The target is a flavin reductase family protein from Mycobacteriales.

Target sequence: MISVDSQPVHRQLRACMAEFPTGVTVVTTVGGDGVPRGSTANAVTSLSLHPPLLTVYFGQTSATLAAVRQSGTFAVNILAAAQSEVASAFAVTDDPTAWDNCAASEGPLGVPLIDGCVAWLACRVEDYLPGGDHQIVVGEVIATGRLSDACEPLIFHRGGFR

Starting binder sequence: SKRDVYAFRFLLSQNPLTDEELEEAFEEWLEAHPDASEEHIAAARAIVEHGKEENRKQAEAAQQ

Here is the predicted structure of the unmutated complex.
Amino acid sequence: MISVDSQPVHRQLRACMAEFPTGVTVVTTVGGDGVPRGSTANAVTSLSLHPPLLTVYFGQTSATLAAVRQSGTFAVNILAAAQSEVASAFAVTDDPTAWDNCAASEGPLGVPLIDGCVAWLACRVEDYLPGGDHQIVVGEVIATGRLSDACEPLIFHRGGFR
Amino acid sequence: SKRDVYAFRFLLSQNPLTDEELEEAFEEWLEAHPDASEEHIAAARAIVEHGKEENRKQAEAAQQ
Repeated sequence: MISVDSQPVHRQLRACMAEFPTGVTVVTTVGGDGVPRGSTANAVTSLSLHPPLLTVYFGQTSATLAAVRQSGTFAVNILAAAQSEVASAFAVTDDPTAWDNCAASEGPLGVPLIDGCVAWLACRVEDYLPGGDHQIVVGEVIATGRLSDACEPLIFHRGGFR
Repeated sequence: SKRDVYAFRFLLSQNPLTDEELEEAFEEWLEAHPDASEEHIAAARAIVEHGKEENRKQAEAAQQ
């Protein structure tokens, strides 16, 4: 069924993009105060292989973005299907109790790696670009890891986890 | 299920939503989850109310 929707375009955008299934990540860093921070994100895109780049997006007032600006580094932690509670915990803005929901270890560049993820990528910030109500962060991928016999990834589709 | 509530929290965190948009999201969530328990419905309502409180805090900060 295809029709011209009369709702405001921003509502149409959200409705249409909900049909696009994504993985789910937590983007992590350690700020200048030495405190680890993270934010759940599904809008993560592989950008380039030569050089190896990806993009992540943060709301303009994100505490995690502020910490990334201080450190210049971050990890993308690709969550497993069993980690929906972790995804929920890091969706709460700047809540340090989110770390009570998972174990983490120090990865390359000093970035926190969340245990149990299907894969992770450690990045150095390459650039910041404007993206409306969000900030685009381009990261150069420095190191990666994957679980051998990795479990299924957490999927976000139509407002639900699968 | 509890996963449905977890996903709702993430959904509402992705963009700044007005109070009206938060209420619309809650109604859509209820329609999508007709078998949700009273406990899970209450949890989903709590997420919406938290979002409205954050909106009030932002409005107060903007008046400074």

Every structure and binding outcome here is a prediction, with no experimental measurement behind it.

Q: What is the predicted net effect on binding when the reference, the best design to date and initially the starting binder, is altered to give Arg3Ile + Tyr6Thr?

A: A clear net loss. In the binder's first helix, Ile3 keeps arginine's contact with target Phe161 and adds Ser84. Tyr6 lies across target Ser84, Glu85, Ser88 and Phe161, but the shorter threonine reaches only Ser88 and Phe161. A new salt bridge from binder Lys2 to target Glu85 apparently cannot compensate.

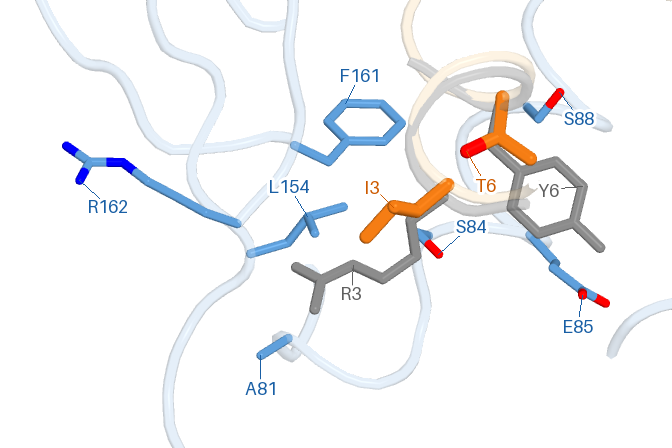
Tyr6Thr and Arg3Ile near target Ser84, Glu85, Ser88 and Phe161, with old side chains in gray, new ones in orange and target residues in blue. The close-ups each come from a single predicted structure, whose polar contacts are dashed; the text follows the consensus of the predictions, so the two can differ.

Q: Is Ala7Val + Leu11His + Glu21Gly predicted to retain less affinity than the reference?

A: Yes, far less, and no reliable complex emerges. In the reference, first-helix Ala7 sits against target Gly160 and Phe161, Leu11 rests on target Phe156 and Gly159, and second-helix Glu21 hydrogen-bonds to target His10. Crowding by valine, a polar histidine on a hydrophobic patch or a helix loosened by glycine could each be responsible.

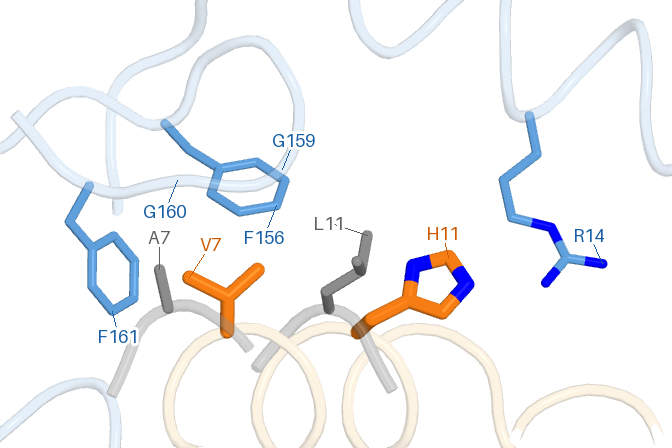
Ala7Val and Leu11His with target Phe156, Gly159, Gly160 and Phe161.

Q: True or false: relative to the reference, Leu17Ala + Glu24Asp is predicted to favor binding.

A: False; binding is about the same, and the reference stays. Leu17, in the loop after the first helix, only grazes target Arg14, and alanine makes no lasting contact. The shorter Asp24, in the second helix, gives up the salt bridge to target Arg11. Binder Glu21 loses its bond to target His10, while binder Arg3 gains one to the target's Ala81 backbone. The lost interactions seem dispensable or readily offset.

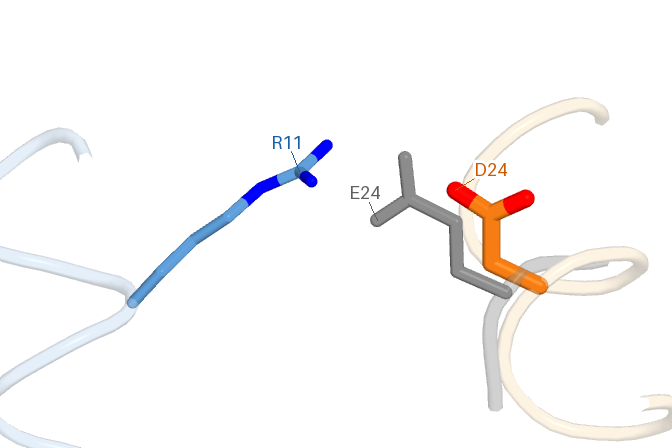
Glu24Asp beside target Arg11.

Q: In what direction, if any, would Arg3Glu + Glu20Asn + Glu24Leu move predicted binding?

A: It stays roughly put, so the reference is kept. Glu3 trades contact with target Phe161 for a hydrogen bond to Ser84, and Asn20 drops a faint second-helix contact with target Arg11. Leu24 can only lean against that arginine, but binder Glu28 takes over the salt bridge, which may explain the tolerance.

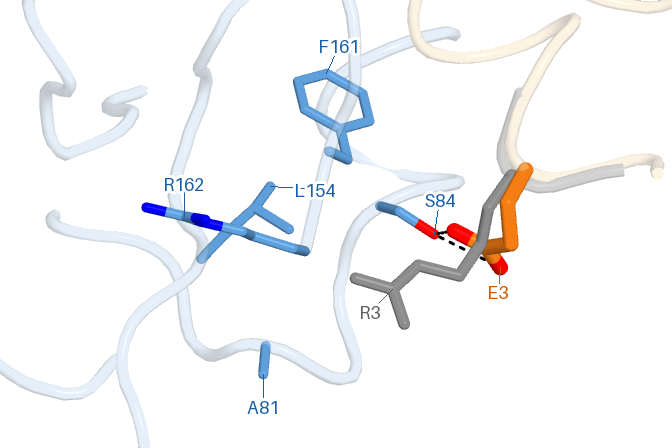
Arg3Glu near target Ser84 and Phe161.

Q: How does predicted binding shift, if at all, with Arg9Lys + Phe10Tyr + Gln14Arg?

A: It shifts plainly downward. All three sit in the first helix. Lys9 still touches target Ser88 but loses the hydrogen bond to it and the contact with Val92. Tyr10 keeps phenylalanine's place among target Thr40, Ala41, Asn42, Ala91, Phe156 and Phe161, adding hydrogen bonds to Asn42. Binder Arg14 rests on target Phe156, without glutamine's bonds to Asn42 and His134. Those lost bonds, or the cost of burying a hydroxyl, may outweigh the gains.

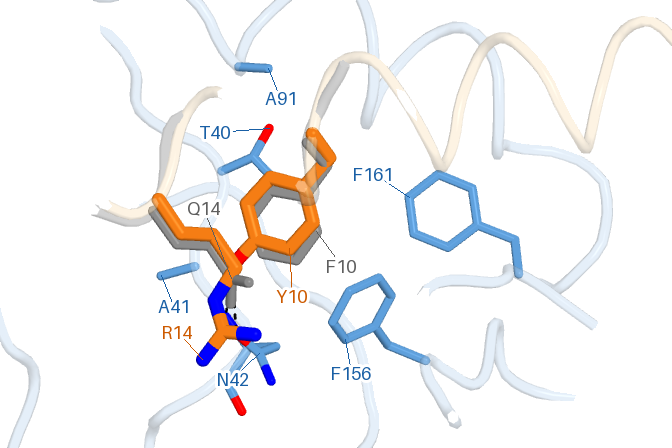
Phe10Tyr and Gln14Arg among target Thr40, Asn42, Phe156 and Phe161.

Q: Is predicted binding diminished in Ala7Ile + Glu24Tyr?

A: Yes, severely, with no dependable placement on the target. Tyrosine cannot reproduce Glu24's salt bridge to target Arg11, but aspartate and leucine are tolerated there. Suspicion therefore falls on Ile7, which may be too bulky for alanine's spot against target Gly160 and Phe161.

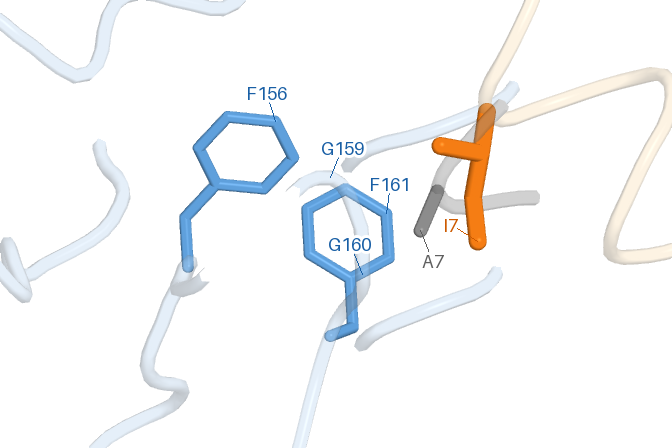
Ala7Ile beside target Gly160 and Phe161.

Q: What is the predicted net effect on binding of Tyr6Met + Phe10His?

A: A large net loss. Met6 touches the same target residues as tyrosine. Binder His10 keeps target Thr40, Phe156 and Phe161 and hydrogen-bonds to Asn42, but loses Ala41 and Ala91. Even with binder Arg3 bonding to the target's Ala81 backbone, a polar ring in this largely hydrophobic pocket is a plausible liability, though methionine may contribute.

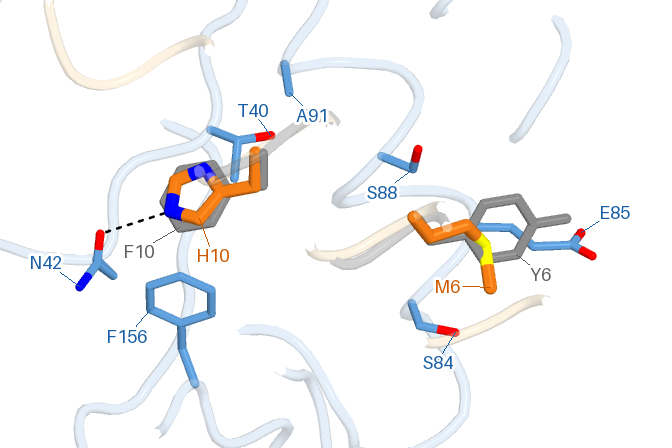
Phe10His and Tyr6Met with target Thr40, Asn42, Ser84, Ser88 and Phe156.

Q: Is Tyr6Arg + Asn15Glu + Glu21Asp predicted to retain less affinity than the reference?

A: Yes, distinctly less. Arg6 keeps tyrosine's neighbors, hydrogen-bonds to target Ser84 and forms a salt bridge with Glu85. Loop residue 15, formerly brushing target Asp133 and His134, now pairs with target Arg14, and Asp21 switches from target His10 to Arg11. However, binder Gln14 loses its bond to target Asn42. That loss may matter more than the added salt bridges, which often contribute little when exposed to water.

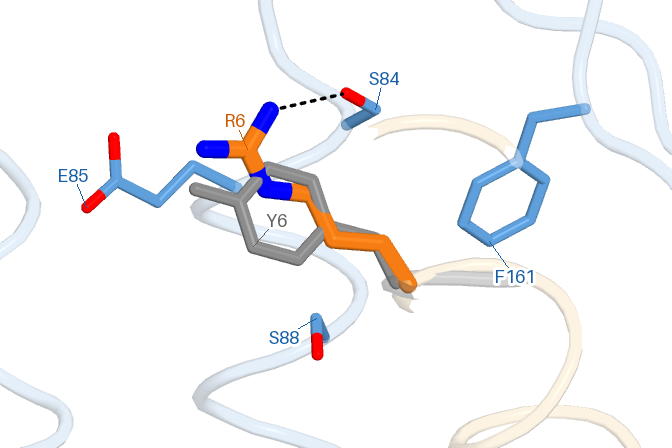
Tyr6Arg with target Ser84, Glu85, Ser88 and Phe161.

Q: True or false: relative to the reference, Arg9Gln + Phe10Val is predicted to favor binding.

A: True, by a clear margin, and this design becomes the reference. Gln9 gives up the hydrogen bond to target Ser88 but lies along Ser88, Ala91 and Val92. Val10 keeps target Thr40, Phe156 and Phe161, exchanging Ala41, Asn42 and Ala91 for Ala87. Binder Arg3 gains hydrogen bonds to target Ser84 and the Ala81 backbone. A compact hydrophobic side chain may let the helix seat better, although neither mutation is tested alone.

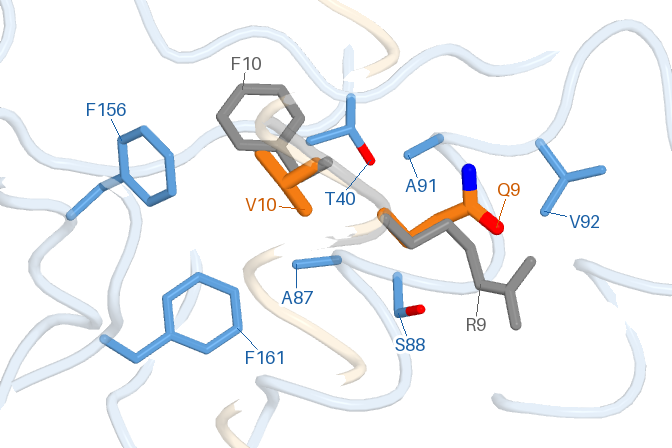
Phe10Val and Arg9Gln among target Thr40, Ala87, Ser88, Ala91, Val92 and Phe156.

Q: In what direction, if any, would Ala7Met + Gln14Tyr move predicted binding?

A: Sharply downward, and the binder finds no convincing position. Methionine may overfill alanine's space against target Gly160 and Phe161. Tyrosine, meanwhile, replaces the slim amide of Gln14, a residue that bonds to target Asn42 and His134, with a large ring. Either could disrupt the fit.

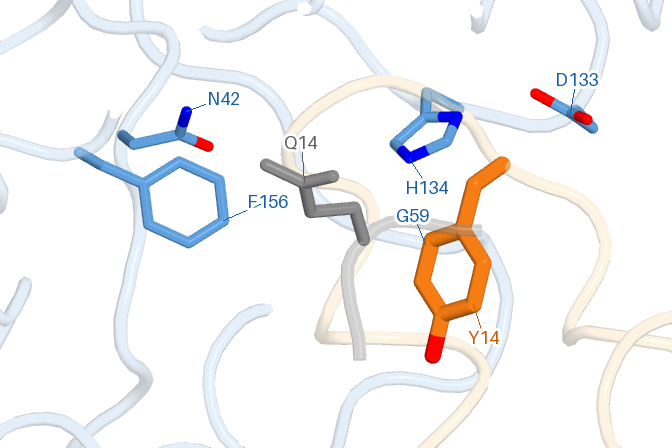
Gln14Tyr near target Asn42, His134 and Phe156, with the variant laid onto the reference's pose.

Q: How does predicted binding shift, if at all, with Asn15Asp + Leu17Tyr + His50Arg?

A: It shifts plainly upward, and all three mutations enter the reference. Asp15 retains only a glancing contact with target His134. Tyr17 rests against target Arg14, as leucine does in the preceding reference, and its ring may suit the arginine's flat, charged end. Arg50, in the third helix, loses histidine's faint contact with target Val92. Binder Gln14 now bonds to the backbones of target Thr40 and Asn42 in place of the Asn42 side chain. This rearrangement may help, but no single mutation can be credited.

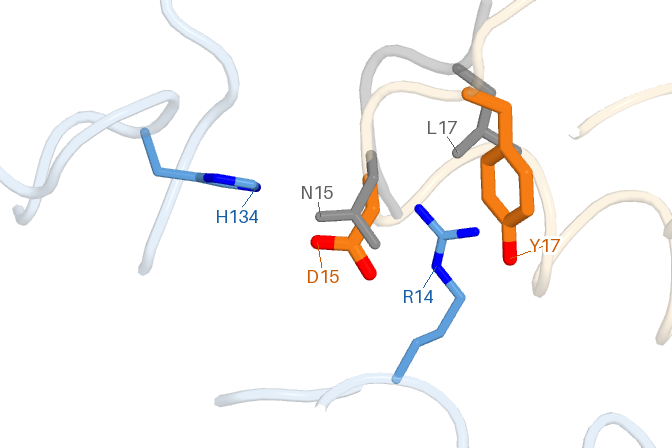
Asn15Asp and Leu17Tyr with target Arg14 and His134.

Q: Is predicted binding diminished in Arg3Asn + Tyr6Pro?

A: Yes, greatly. The reference's Arg3 bonds to the backbones of target Ala81 and Arg162, whereas Asn3 makes no steady contact. Pro6 abandons target Ser84, Glu85 and Ser88, including tyrosine's hydrogen bond to Glu85, and touches Gly160. The binder shifts: its Ala7 leaves target Gly160 and Phe161, while its Gln9 finds new bonds to target Ser88 and Gly159. Proline lacks a backbone amide hydrogen and may distort the helix.

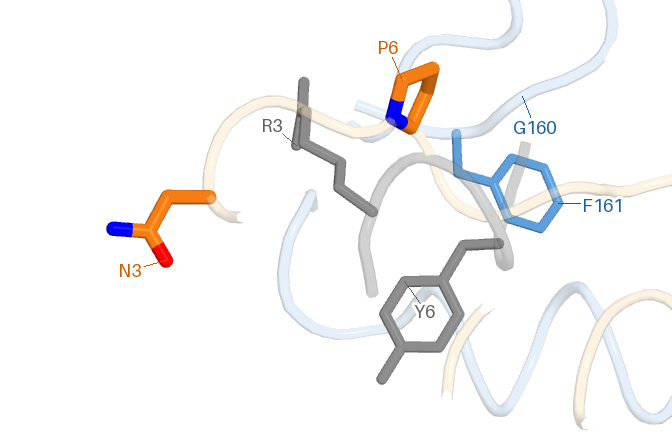
Tyr6Pro and Arg3Asn near target Gly160 and Phe161, with the old binder laid onto the new pose.

Q: What is the predicted net effect on binding of Tyr6Leu + Ala7Ser + Ser13Gly?

A: A heavy net loss, with no trustworthy bound structure. Leucine cannot make Tyr6's hydrogen bond to target Glu85, serine puts a hydroxyl where Ala7 meets target Phe161, and glycine removes the side chain resting on target Ala91. Serine and glycine also favor helices less than alanine, so the first helix itself may suffer.

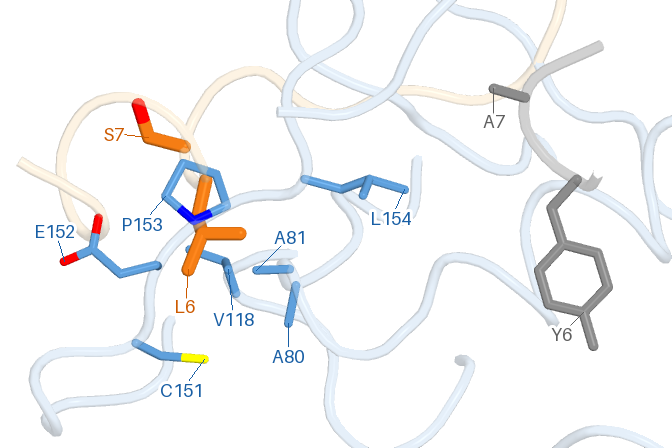
Ala7Ser and Tyr6Leu laid onto the reference's pose, with target Ala80, Ala81, Pro153 and Leu154.

Q: Is Arg3Tyr + Glu21Val + Glu54Asp predicted to retain less affinity than the reference?

A: Yes, much less, and its placement is uncertain. Tyrosine removes the arginine that bonds to target Ala81 and Arg162. Valine removes an acid that, in the current reference, bonds to target His10 and forms salt bridges with Arg11 and Arg14. Third-helix Glu54 only skims target Thr93, so the other two mutations are likelier causes.

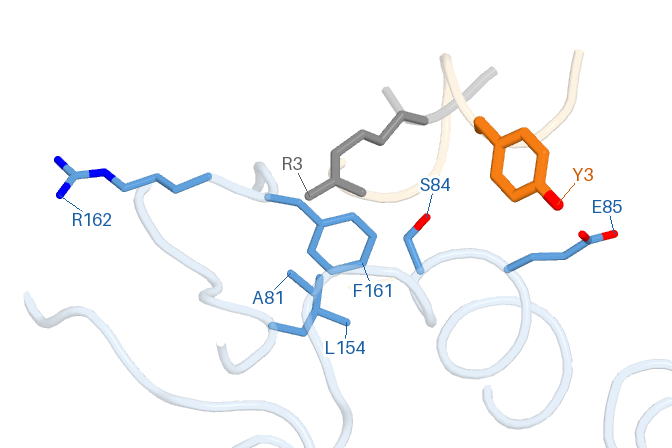
Arg3Tyr near target Ala81, Ser84 and Arg162, with the variant laid onto the reference's pose.

Q: True or false: relative to the reference, Phe8Gly + Glu21Ile is predicted to favor binding.

A: False; it strongly disfavors binding and yields no credible complex. Phe8 has little contact with the target beyond brushing Gly159, but glycine could destabilize the first helix. Isoleucine at 21 offers no charge to complement target Arg11 and Arg14. Fold and interface may both be affected.

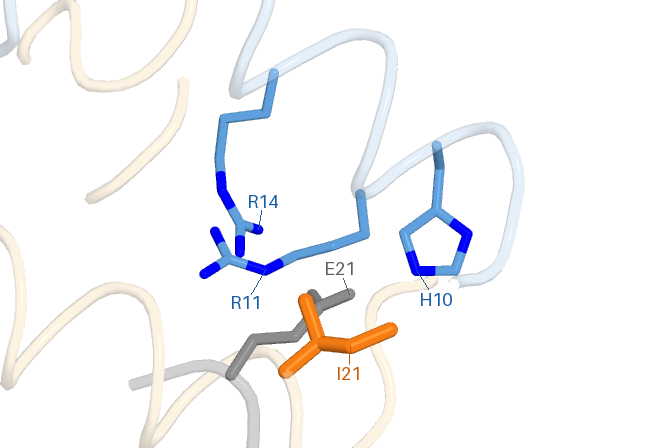
Glu21Ile with target His10, Arg11 and Arg14.

Q: In what direction, if any, would Phe8Met + Gln14Thr + Asp15Gly move predicted binding?

A: Steeply downward. Met8 and Gly15 keep their predecessors' slight contacts with target Gly159 and His134, respectively. Thr14 loses the hydrogen bonds to target Thr40, Asn42 and His134, and binder Gln9 slips off target Ala91. Threonine's short reach is the most visible explanation, though the other mutations could alter the fold.

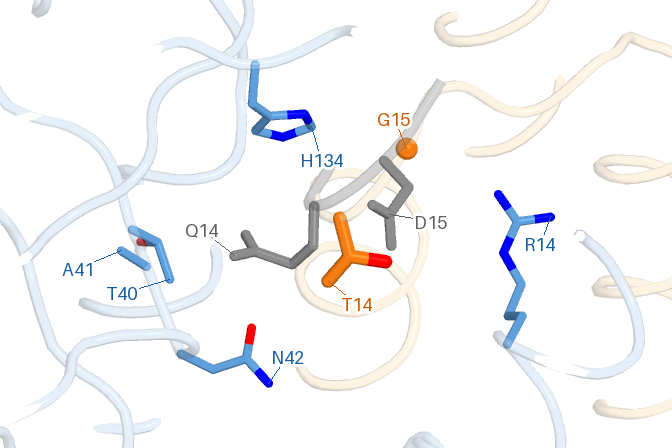
Gln14Thr and Asp15Gly with target Thr40, Asn42 and His134.

Q: How does predicted binding shift, if at all, with Arg3Lys + Tyr17Val?

A: It shifts clearly downward. Lys3 keeps the positive charge and touches target Ser84 and Phe161, but lacks arginine's bonds to the Ala81 and Arg162 backbones. Val17 scarcely reaches target Arg14, and binder Glu21 loses its salt bridge to that residue. Both ends of the interface appear to loosen.

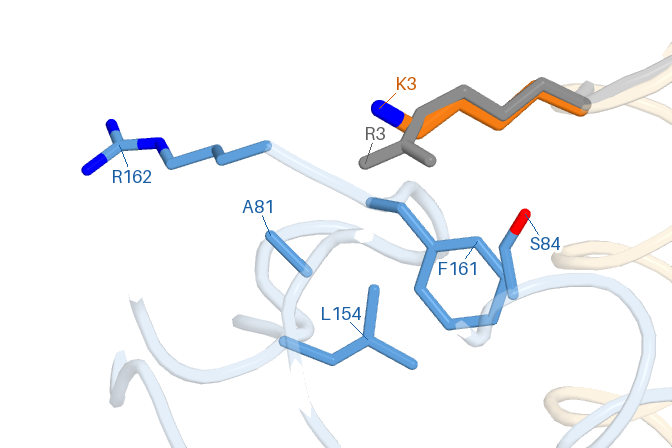
Arg3Lys with target Ala81, Ser84, Phe161 and Arg162.

Q: Which design is best overall?

A: The one carrying Arg9Gln + Phe10Val + Asn15Asp + Leu17Tyr + His50Arg. It is predicted to bind far better than the starting binder, and its interface is modelled with confidence.

Final binder sequence: SKRDVYAFQVLLSQDPYTDEELEEAFEEWLEAHPDASEEHIAAARAIVERGKEENRKQAEAAQQ

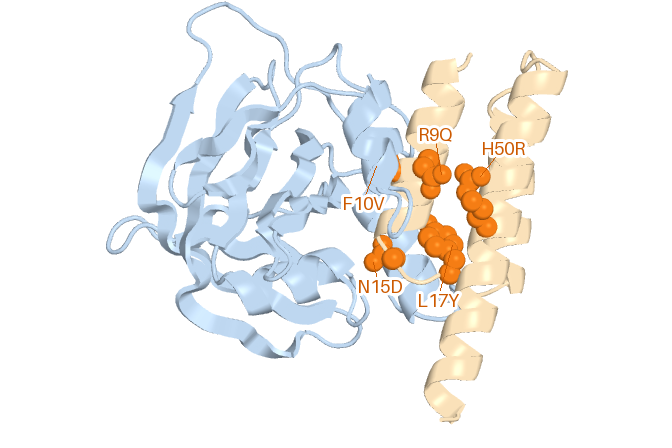
The whole final complex, with the target in pale blue, the binder in pale orange and side chains that differ from the start as orange spheres.

Q: What does this target want from a binder?

A: The predictions favor an intact first helix with a compact hydrophobic center: Ala7 against target Gly160 and Phe161, Val10 among Thr40, Ala87, Phe156 and Phe161, and Leu11 on Phe156 and Gly159. Binder Gln9 and Ser13 border it at target Ala91.

Hydrogen bonds flank that center. Binder Gln14 reaches the backbones of target Thr40 and Asn42 and also bonds to His134, while Tyr6 covers target Ser84, Glu85 and Ser88. Binder Arg3 reaches the target's Ala81 and Arg162 backbones, although glutamate is tolerated there in an earlier design. The target's Arg11 and Arg14 are complemented by binder Glu21, with Tyr17 alongside; binder position 24 is more forgiving.

The predictions argue against larger or polar residues at binder position 7, polar rings at 10, replacing Tyr6, Gln14 or Glu21, and putting glycine or proline in the helices. Extra salt bridges do not guarantee a gain. Because every design changes several residues together, these preferences are inferences from recurring patterns.